User: The target is the HTH gntR-type domain-containing protein from Thermobifida, possibly just one domain of it.

Target sequence: MEWTVPSDRYGPDTDIDAEAADPVWVQLASILAARIVAGRYQRGRVIPSENQVIGEFGVARSTVRKAVKLLVEEGLVRTVHGRGSYVREDLDV

Starting antibody Fv: VH: EVKLVESGGGLVKPGGSLKLSCAASGFSLRNALMSWVRQTADKRLEWVASIDQGGNADYSGSVKGRFTISRDIARNILYLQMSSLRSEDTAMYYCARTEKEYSALVHWGQGTLVTVSS VL: DVVVTQTPLSLPVSLGDQASISCRSSEVVSDYQGEIWLEWYLQKPGQSPKLLIYKASNRFPGVPDRFSGSGSGTDFTLKISRVEAEDLGVYYCFDTDHEDPKFGGGTKLEIK

Structure prediction before any mutation:
């Protein structure tokens, strides 16, 4: 799957659309990435926890995990065991 | 009014299969986080499986590989396909809906009884 | 594996008594943001479970204020300040903070 940040279809306040062609976990990753790019989640600071994301979006825990894994793989966040996922300090967006 | 009605329970032999249904009304499964929870004869409760609006599913370790949660959005029915059934799967099966505002199982059906016995 | 233990298993009371039910998880029930995902449910005879408390201490709408939840870490408590007949049944805590959510074993509140 080709995934690009920033996205033309997803902004920081975009609602998840279960009828859209993109999988929900991709939409979630794109929204979280848009928040990082917009500076809503500050460099070097933690993004919302799995629980906070589940609560905000009403998705399964594994959906959140897929989304965060993509953020890690694409270099937007770094996971610190027991502490959460942090926006990378070296982001150039 | 949210309403959940389970059906499809019954007596089945070990190794057999059974498909449970949960008819939902008052909301659309399209946008819902749904779960199956079972209660054994000793009154213990066990989470079984969940499925979200994207169709992504989570399973307890005790049923993973044997059970499949799914939905028919057009008919607004949640399913649990059970295979390779064992005596320890004997339980009352409830479907339940998470309310996003509470992040908790707010709506429950009445349950459907599954008995796995020779 | 996470193990969730409730005590006592049976709690006989007189109407009007205070009741206290304990729930202990083998792992801390809190993420690094302080979110505590522990719930309490009541199942009355012949009924499905009903939500009482969410996120450890918040009463679900319509739940009487004689119910209170508290705790942090691994230890949580549900208190009923003055038991009424409608409160009788089996109480369950539910730890949803982990990949494999776990119910406690249940506590039966009954008339002594």
């Amino acid at each position: 799957m080709e995934w690009t940040v920033p996205s033309d279809r997803y902004g920081p306040d975009t609602d998840i659309d279960a009828e859209a062609a993109d999988p929900v976990w991709v939409q979630l990753a794109s929204i979280l990435a848009a928040r990082i790019v917009a500076g809503r989640y500050q460099r070097g600071r933690v993004i919302p926890s799995e629980n906070q994301v589940i609560g905000e979006f009403g998705v399964a825990r594994s959906t959140v995990r897929k989304a965060v894994k993509l953020l890690v793989e694409e270099g937007l966040v770094r996971t610190v065991h027991g502490r959460g996922s942090y926006v990378r300090e070296d982001l150039d967006v | 009014e949210v309403k959940l009605v389970e059906s499809g329970g019954g007596l089945v032999k070990p190794g057999g299969s059974l498909k449970l249904s949960c008819a939902a009304s008052g909301f659309s499964l399209r946008n819902a986080l749904m779960s199956w929870v079972r209660q054994t004869a000793d009154k213990r409760l066990e989470w079984v499986a969940s499925i979200d609006q994207g169709g992504n599913a989570d399973y307890s370790g005790s049923v993973k590989g044997r059970f499949t949660i799914s939905r028919d959005i057009a008919r607004n029915i949640l399913y649990l396909q059970m295979s390779s059934l064992r005596s320890e799967d004997t339980a009352m099966y409830y479907c339940a809906r998470t309310e996003k505002e509470y992040s908790a199982l707010v709506h429950w059906g009445q349950g459907t009884l599954v008995t796995v016995s020779s | 594996d996470v193990v969730v233990t409730q005590t006592p298993l049976s709690l006989p009371v007189s109407l009007g008594d205070q009741a206290s039910i304990s729930c202990r998880s083998s792992e801390v029930v809190s993420d690094y943001q302080g979110e505590i995902w522990l719930e309490w449910y009541l199942q009355k005879p012949g009924q499905s479970p009903k939500l009482l408390i969410y996120k450890a201490s918040n009463r679900f709408p319509g739940v009487p204020d004689r119910f209170s939840g508290s705790g942090s870490g691994t230890d949580f408590t549900l208190k009923i300040s003055r038991v009424e007949a409608e409160d009788l049944g089996v109480y369950y805590c539910f730890d949803t903070d982990h990949e494999d959510p776990k119910f406690g074993g249940g506590t039966k509140l009954e008339i002594k």

The structures are models, so read every effect on binding as a prediction rather than a measurement.

Numbering is sequential along each chain, with H: for heavy, L: for light and no prefix for the target. H:G54 in CDR-H2 grazes V24. What does H:G54R do?

Model: Predicted binding is much weaker, and no reliable pose emerges. Arginine may be too large here, or the loop may need glycine's backbone freedom. Glycine stays.

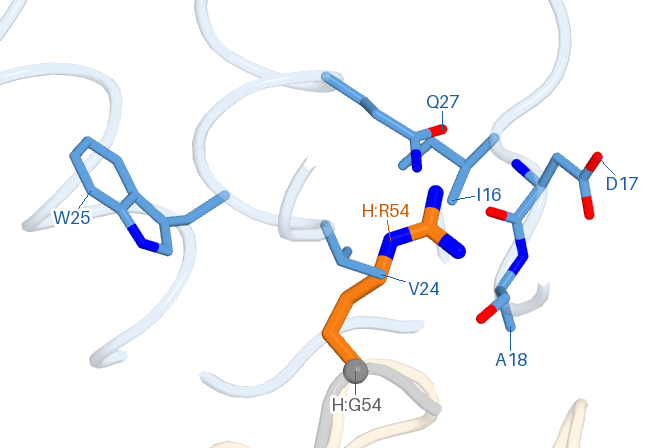
H:G54R overlaid on the starting pose near A18 and V24, with the old side chain gray, the new one orange and target residues blue. Dashes in these pictures mark polar contacts in a single prediction; the text counts only contacts that most of the models share.

User: H:D52 in CDR-H2 rests against V59 and A60, hydrogen bonding to the A60 backbone and to T63. What about H:D52N?

Model: Computed binding goes down sharply, leaving no trustworthy pose. Asparagine keeps the shape but loses the charge and swaps an acceptor for a donor, which suggests this site wants a carboxylate. The replacement is dropped.

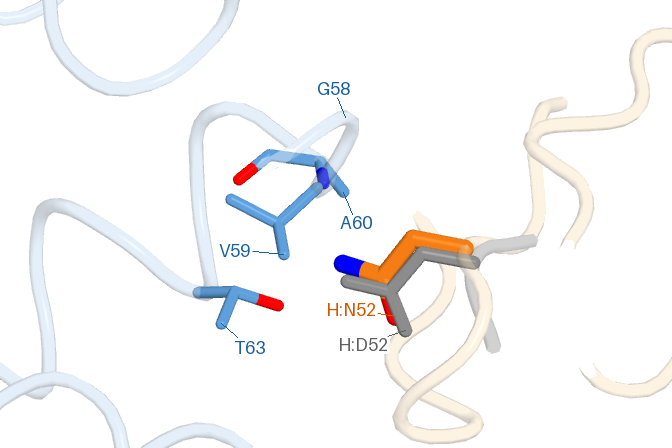
H:D52N overlaid on the starting pose beside V59, A60 and T63.

User: Next door, H:Q53 lies against A18 and hydrogen bonds to the F57 backbone. How does H:Q53L fare?

Model: This mutant is predicted to bind better and becomes the best design so far. Leucine gives up the hydrogen bond but touches both A18 and V24. Covering these nonpolar side chains is probably worth more than the polar link.

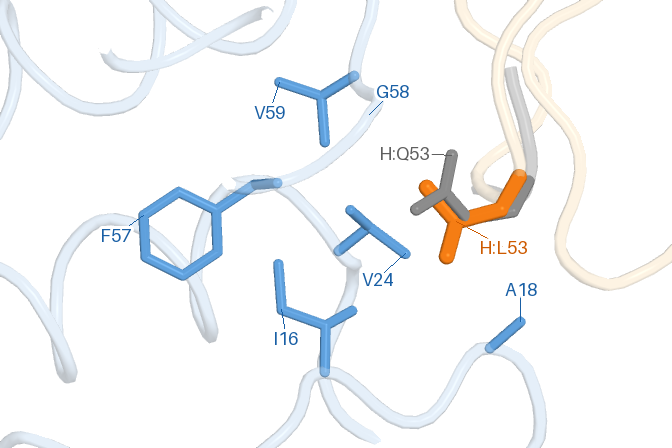
H:Q53L among A18, V24 and F57.

User: Suppose we combine H:N31Y, H:K100D, L:T96P and L:D97N. H:N31 brushes A18, and H:K100 in CDR-H3 leans on F57. In CDR-L3, the L:T96 backbone hydrogen bonds to N51 and R61, and L:D97 bonds to N51.

Model: The combination is predicted to impair binding severely, gives no dependable pose and is discarded. Proline could distort a loop that binds through its backbone, and aspartate lacks lysine's long chain for covering F57, but no single replacement can be blamed.

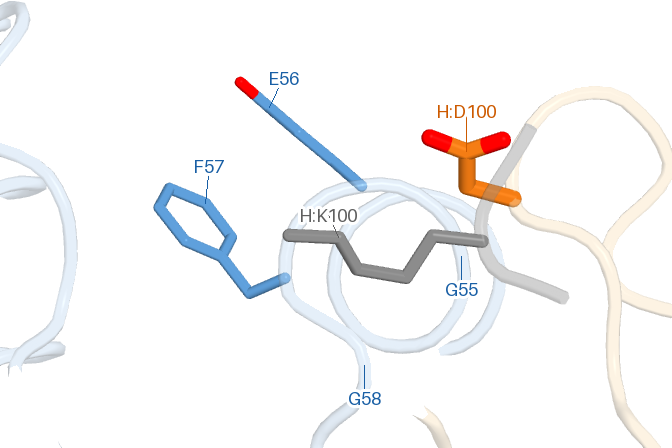
H:K100D near E56, F57 and G58.

User: H:R30 in CDR-H1 sits against E19 and forms a salt bridge with it. Does H:R30K change anything?

Model: Predicted binding is about the same. Lysine keeps both the contact and the salt bridge, so either long, positive side chain seems to serve. Arginine is retained.

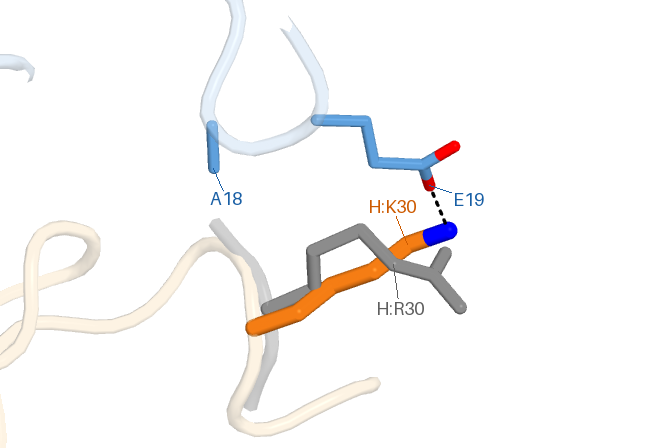
H:R30K beside A18 and E19.

User: L:D97 hydrogen bonds to N51. What happens with L:D97S?

Model: Computed binding goes up, making this the best design so far. Serine only skims N51 and R61, while L:Q33 gains a contact with V46. Aspartate's hydrogen bond may not have repaid the cost of taking its charge out of water, though the contacts alone don't settle this.

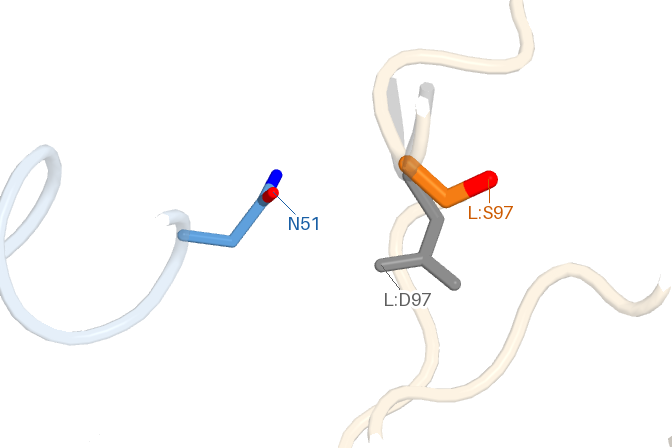
L:D97S next to N51.

User: Now take H:R30N, H:N56A, L:Y32H and L:S97A together. H:R30 pairs with E19, H:N56 in CDR-H2 hydrogen bonds to T63 and K66, L:Y32 in CDR-L1 rests on R83, and L:S97 lightly touches N51 and R61.

Model: The set is predicted to boost binding, and all four carry forward in the best design so far. H:N30 trades the salt bridge for contact with A18, H:A56 just grazes A60, S62 and T63, and L:H32 stays on R83. The L:A97 backbone now hydrogen bonds to N51, while the L:T96 backbone no longer does. No replacement can take individual credit, but the lost polar contacts appear dispensable in this setting.

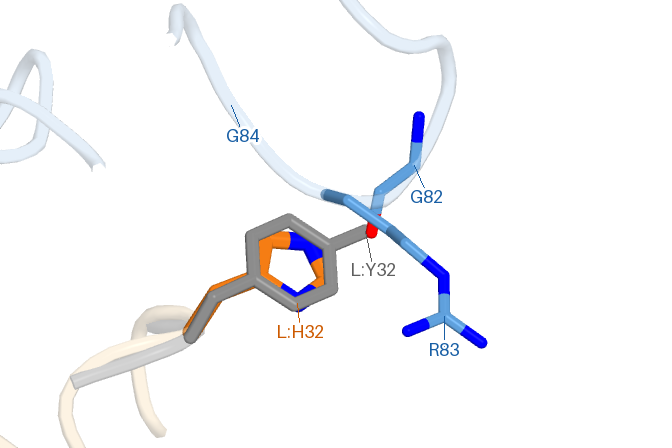
L:Y32H near G82, R83 and G84.

User: L:E99 in CDR-L3 lies along R61 and makes a salt bridge with R65. What if L:E99K reverses the charge?

Model: Computed binding hardly moves, even though lysine puts a positive charge near R65. Perhaps these flexible side chains stay solvated enough that their pairing matters little. Glutamate stays.

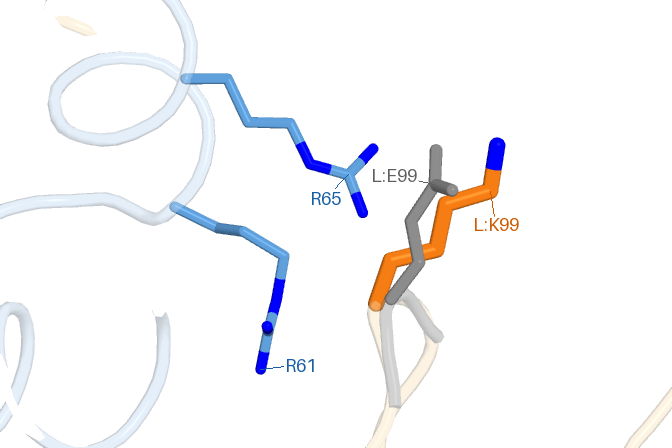
L:E99K facing R61 and R65.

User: And L:E99T, in place of that same glutamate against R61 and R65?

Model: Predicted binding is essentially unchanged, so it is not adopted. Threonine touches R65 and hydrogen bonds to it, and the backbone bond to N51 shifts from L:A97 back to L:T96. With negative, positive and neutral residues faring alike, charge seems unimportant here.

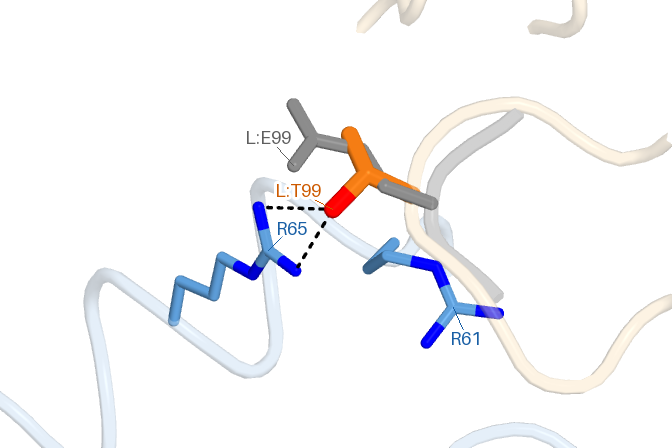
L:E99T beside R61 and R65.

User: H:N30 rests against A18. What does H:N30Y do?

Model: It is predicted to diminish binding, so asparagine remains. Tyrosine reaches both A18 and E19, and the contacts don't explain the loss. A rigid ring may fit this target loop less easily than a small or flexible side chain.

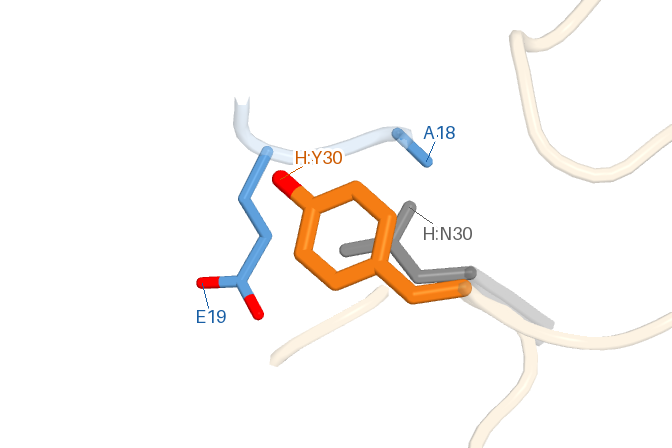
H:N30Y against A18 and E19.

User: Back at H:G54, with its light touch on V24, how does H:G54P fare?

Model: The mutant is predicted to bind far worse, has no credible pose and is set aside. Arginine and proline are very different, so their shared outcome suggests that CDR-H2 needs glycine's tiny size or its unusual backbone angles.

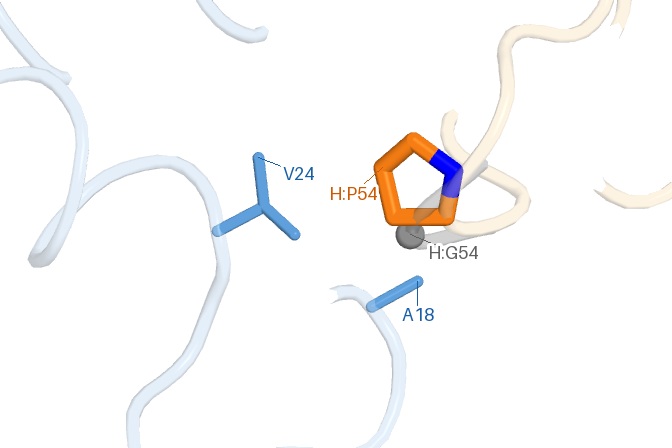
H:G54P near A18 and V24.

User: Consider H:N30V, H:L53W, H:D58G and L:D31F. H:N30 touches A18, and H:L53 covers A18 and V24. H:D58 in CDR-H2 lies against R61 and hydrogen bonds to the R61 and S62 backbone and the S62 side chain. L:D31 in CDR-L1 sits against S49 and bonds to it.

Model: Computed binding drops steeply, with no convincing pose, and none of these is kept. Removing two hydrogen-bonding aspartates could be costly, and tryptophan may overfill leucine's place, but these effects can't be separated.

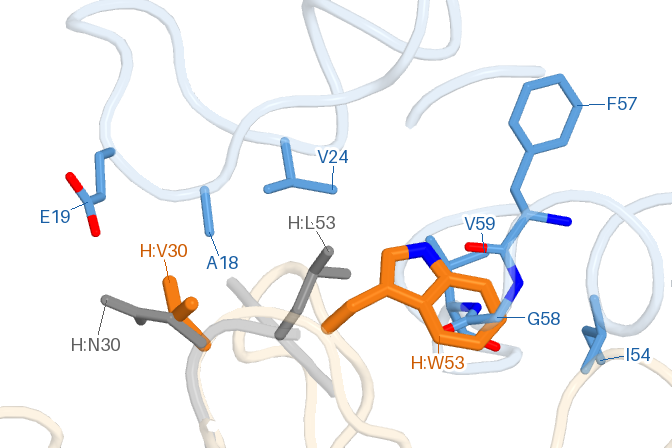
H:L53W and H:N30V overlaid on the earlier pose near A18, E19 and V24.

User: What about H:N30S, H:K100L, H:S103Y and L:D31E? H:N30 touches A18, H:K100 lies across F57 and G58, H:S103 in CDR-H3 brushes G55, and L:D31 contacts and hydrogen bonds to S49.

Model: Predicted binding is far weaker, so the best design so far stands. H:S30 only grazes A18 and E19, and H:L100 keeps G58 but loses F57. H:Y103 presses on I54 and G55, and L:E31 hydrogen bonds to S49 and N51. Elsewhere, H:L33 loses V59, L:H32 loses R83 and L:Q33 loses V46. The new contacts may come at the price of shifting the whole antibody, though which replacement is responsible is unclear.

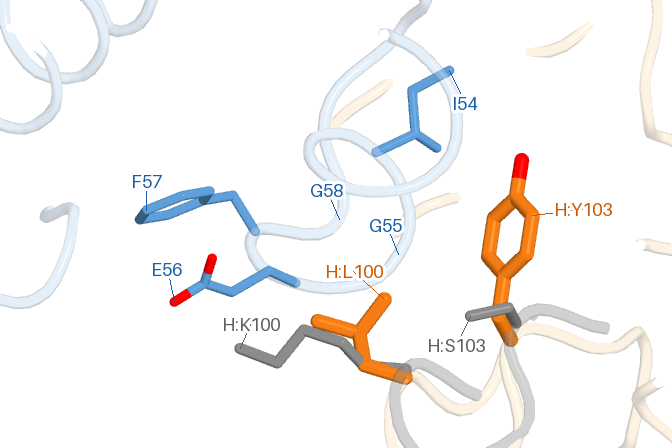
H:K100L and H:S103Y near I54, G55, F57 and G58.

User: Take H:D52V, H:G54A, H:D58T and L:D31R. H:D52 hydrogen bonds to A60 and T63, H:G54 skims V24, H:D58 bonds to R61 and S62, and L:D31 to S49. What do they do together?

Model: They are predicted to impair binding greatly, yield no reliable pose and are dropped. Three hydrogen-bonding aspartates disappear along with the glycine. Earlier single replacements mark H:D52 and H:G54 as sensitive, so those losses might suffice, and little can be inferred about the other two.

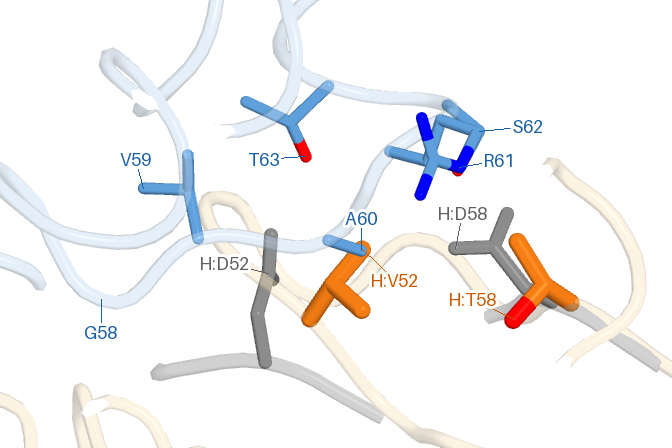
H:D52V and H:D58T overlaid on the earlier pose along A60, R61, S62 and T63.

User: L:A97 hydrogen bonds to N51 through its backbone. What does L:A97Q do?

Model: Computed binding stays about level, and alanine is kept. Glutamine preserves the backbone bond and adds a side-chain bond to N51. As with the original aspartate, reaching N51 with a side chain seems to bring little benefit.

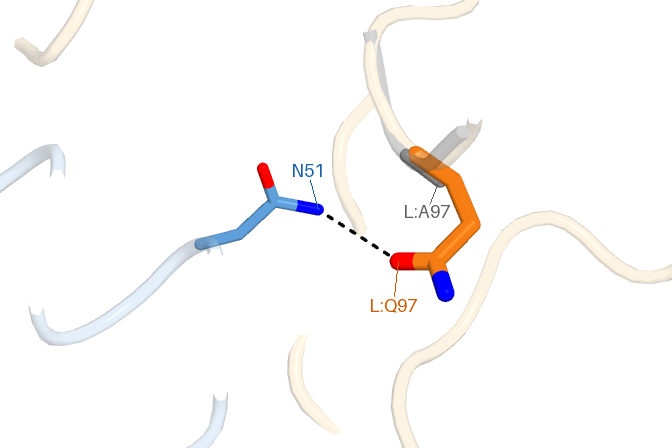
L:A97Q next to N51.

User: Which design is best overall, and what does this target want?

Model: The best carries H:R30N, H:Q53L, H:N56A, L:Y32H and L:D97A. It is predicted to bind far better than the start, with a confidently modelled interface.

Final sequence: VH: EVKLVESGGGLVKPGGSLKLSCAASGFSLNNALMSWVRQTADKRLEWVASIDLGGAADYSGSVKGRFTISRDIARNILYLQMSSLRSEDTAMYYCARTEKEYSALVHWGQGTLVTVSS VL: DVVVTQTPLSLPVSLGDQASISCRSSEVVSDHQGEIWLEWYLQKPGQSPKLLIYKASNRFPGVPDRFSGSGSGTDFTLKISRVEAEDLGVYYCFDTAHEDPKFGGGTKLEIK

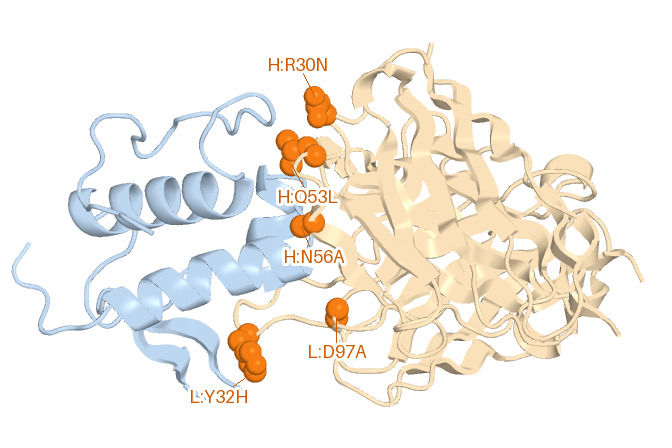
The final complex, with the target pale blue, the binder pale orange and side chains that differ from the start as orange spheres.

The predictions favor a CDR-H2 with aspartate at H:52 bonding to A60 and T63, a medium nonpolar side chain such as leucine at H:53 covering A18 and V24, and glycine at H:54. They also favor a neutral residue at L:97, where serine beats aspartate and glutamine matches alanine, with the CDR-L3 backbone bonding to N51 and R61.

Further modelled contacts come from H:D58 at R61 and S62, H:K100 and H:L33 across F57 to V59, and L:D31 at S49. L:H32 meets R83, L:Q33 meets V46, I47 and Q52, and L:W37 meets N51 and Q52. None of these was replaced alone, so keeping them is prudent, though their individual worth is unknown.

The salt bridges to E19 and R65 look optional. The predictions argue against replacing H:D52 or H:G54, putting tyrosine at H:30, or assuming that an extra contact makes a better design.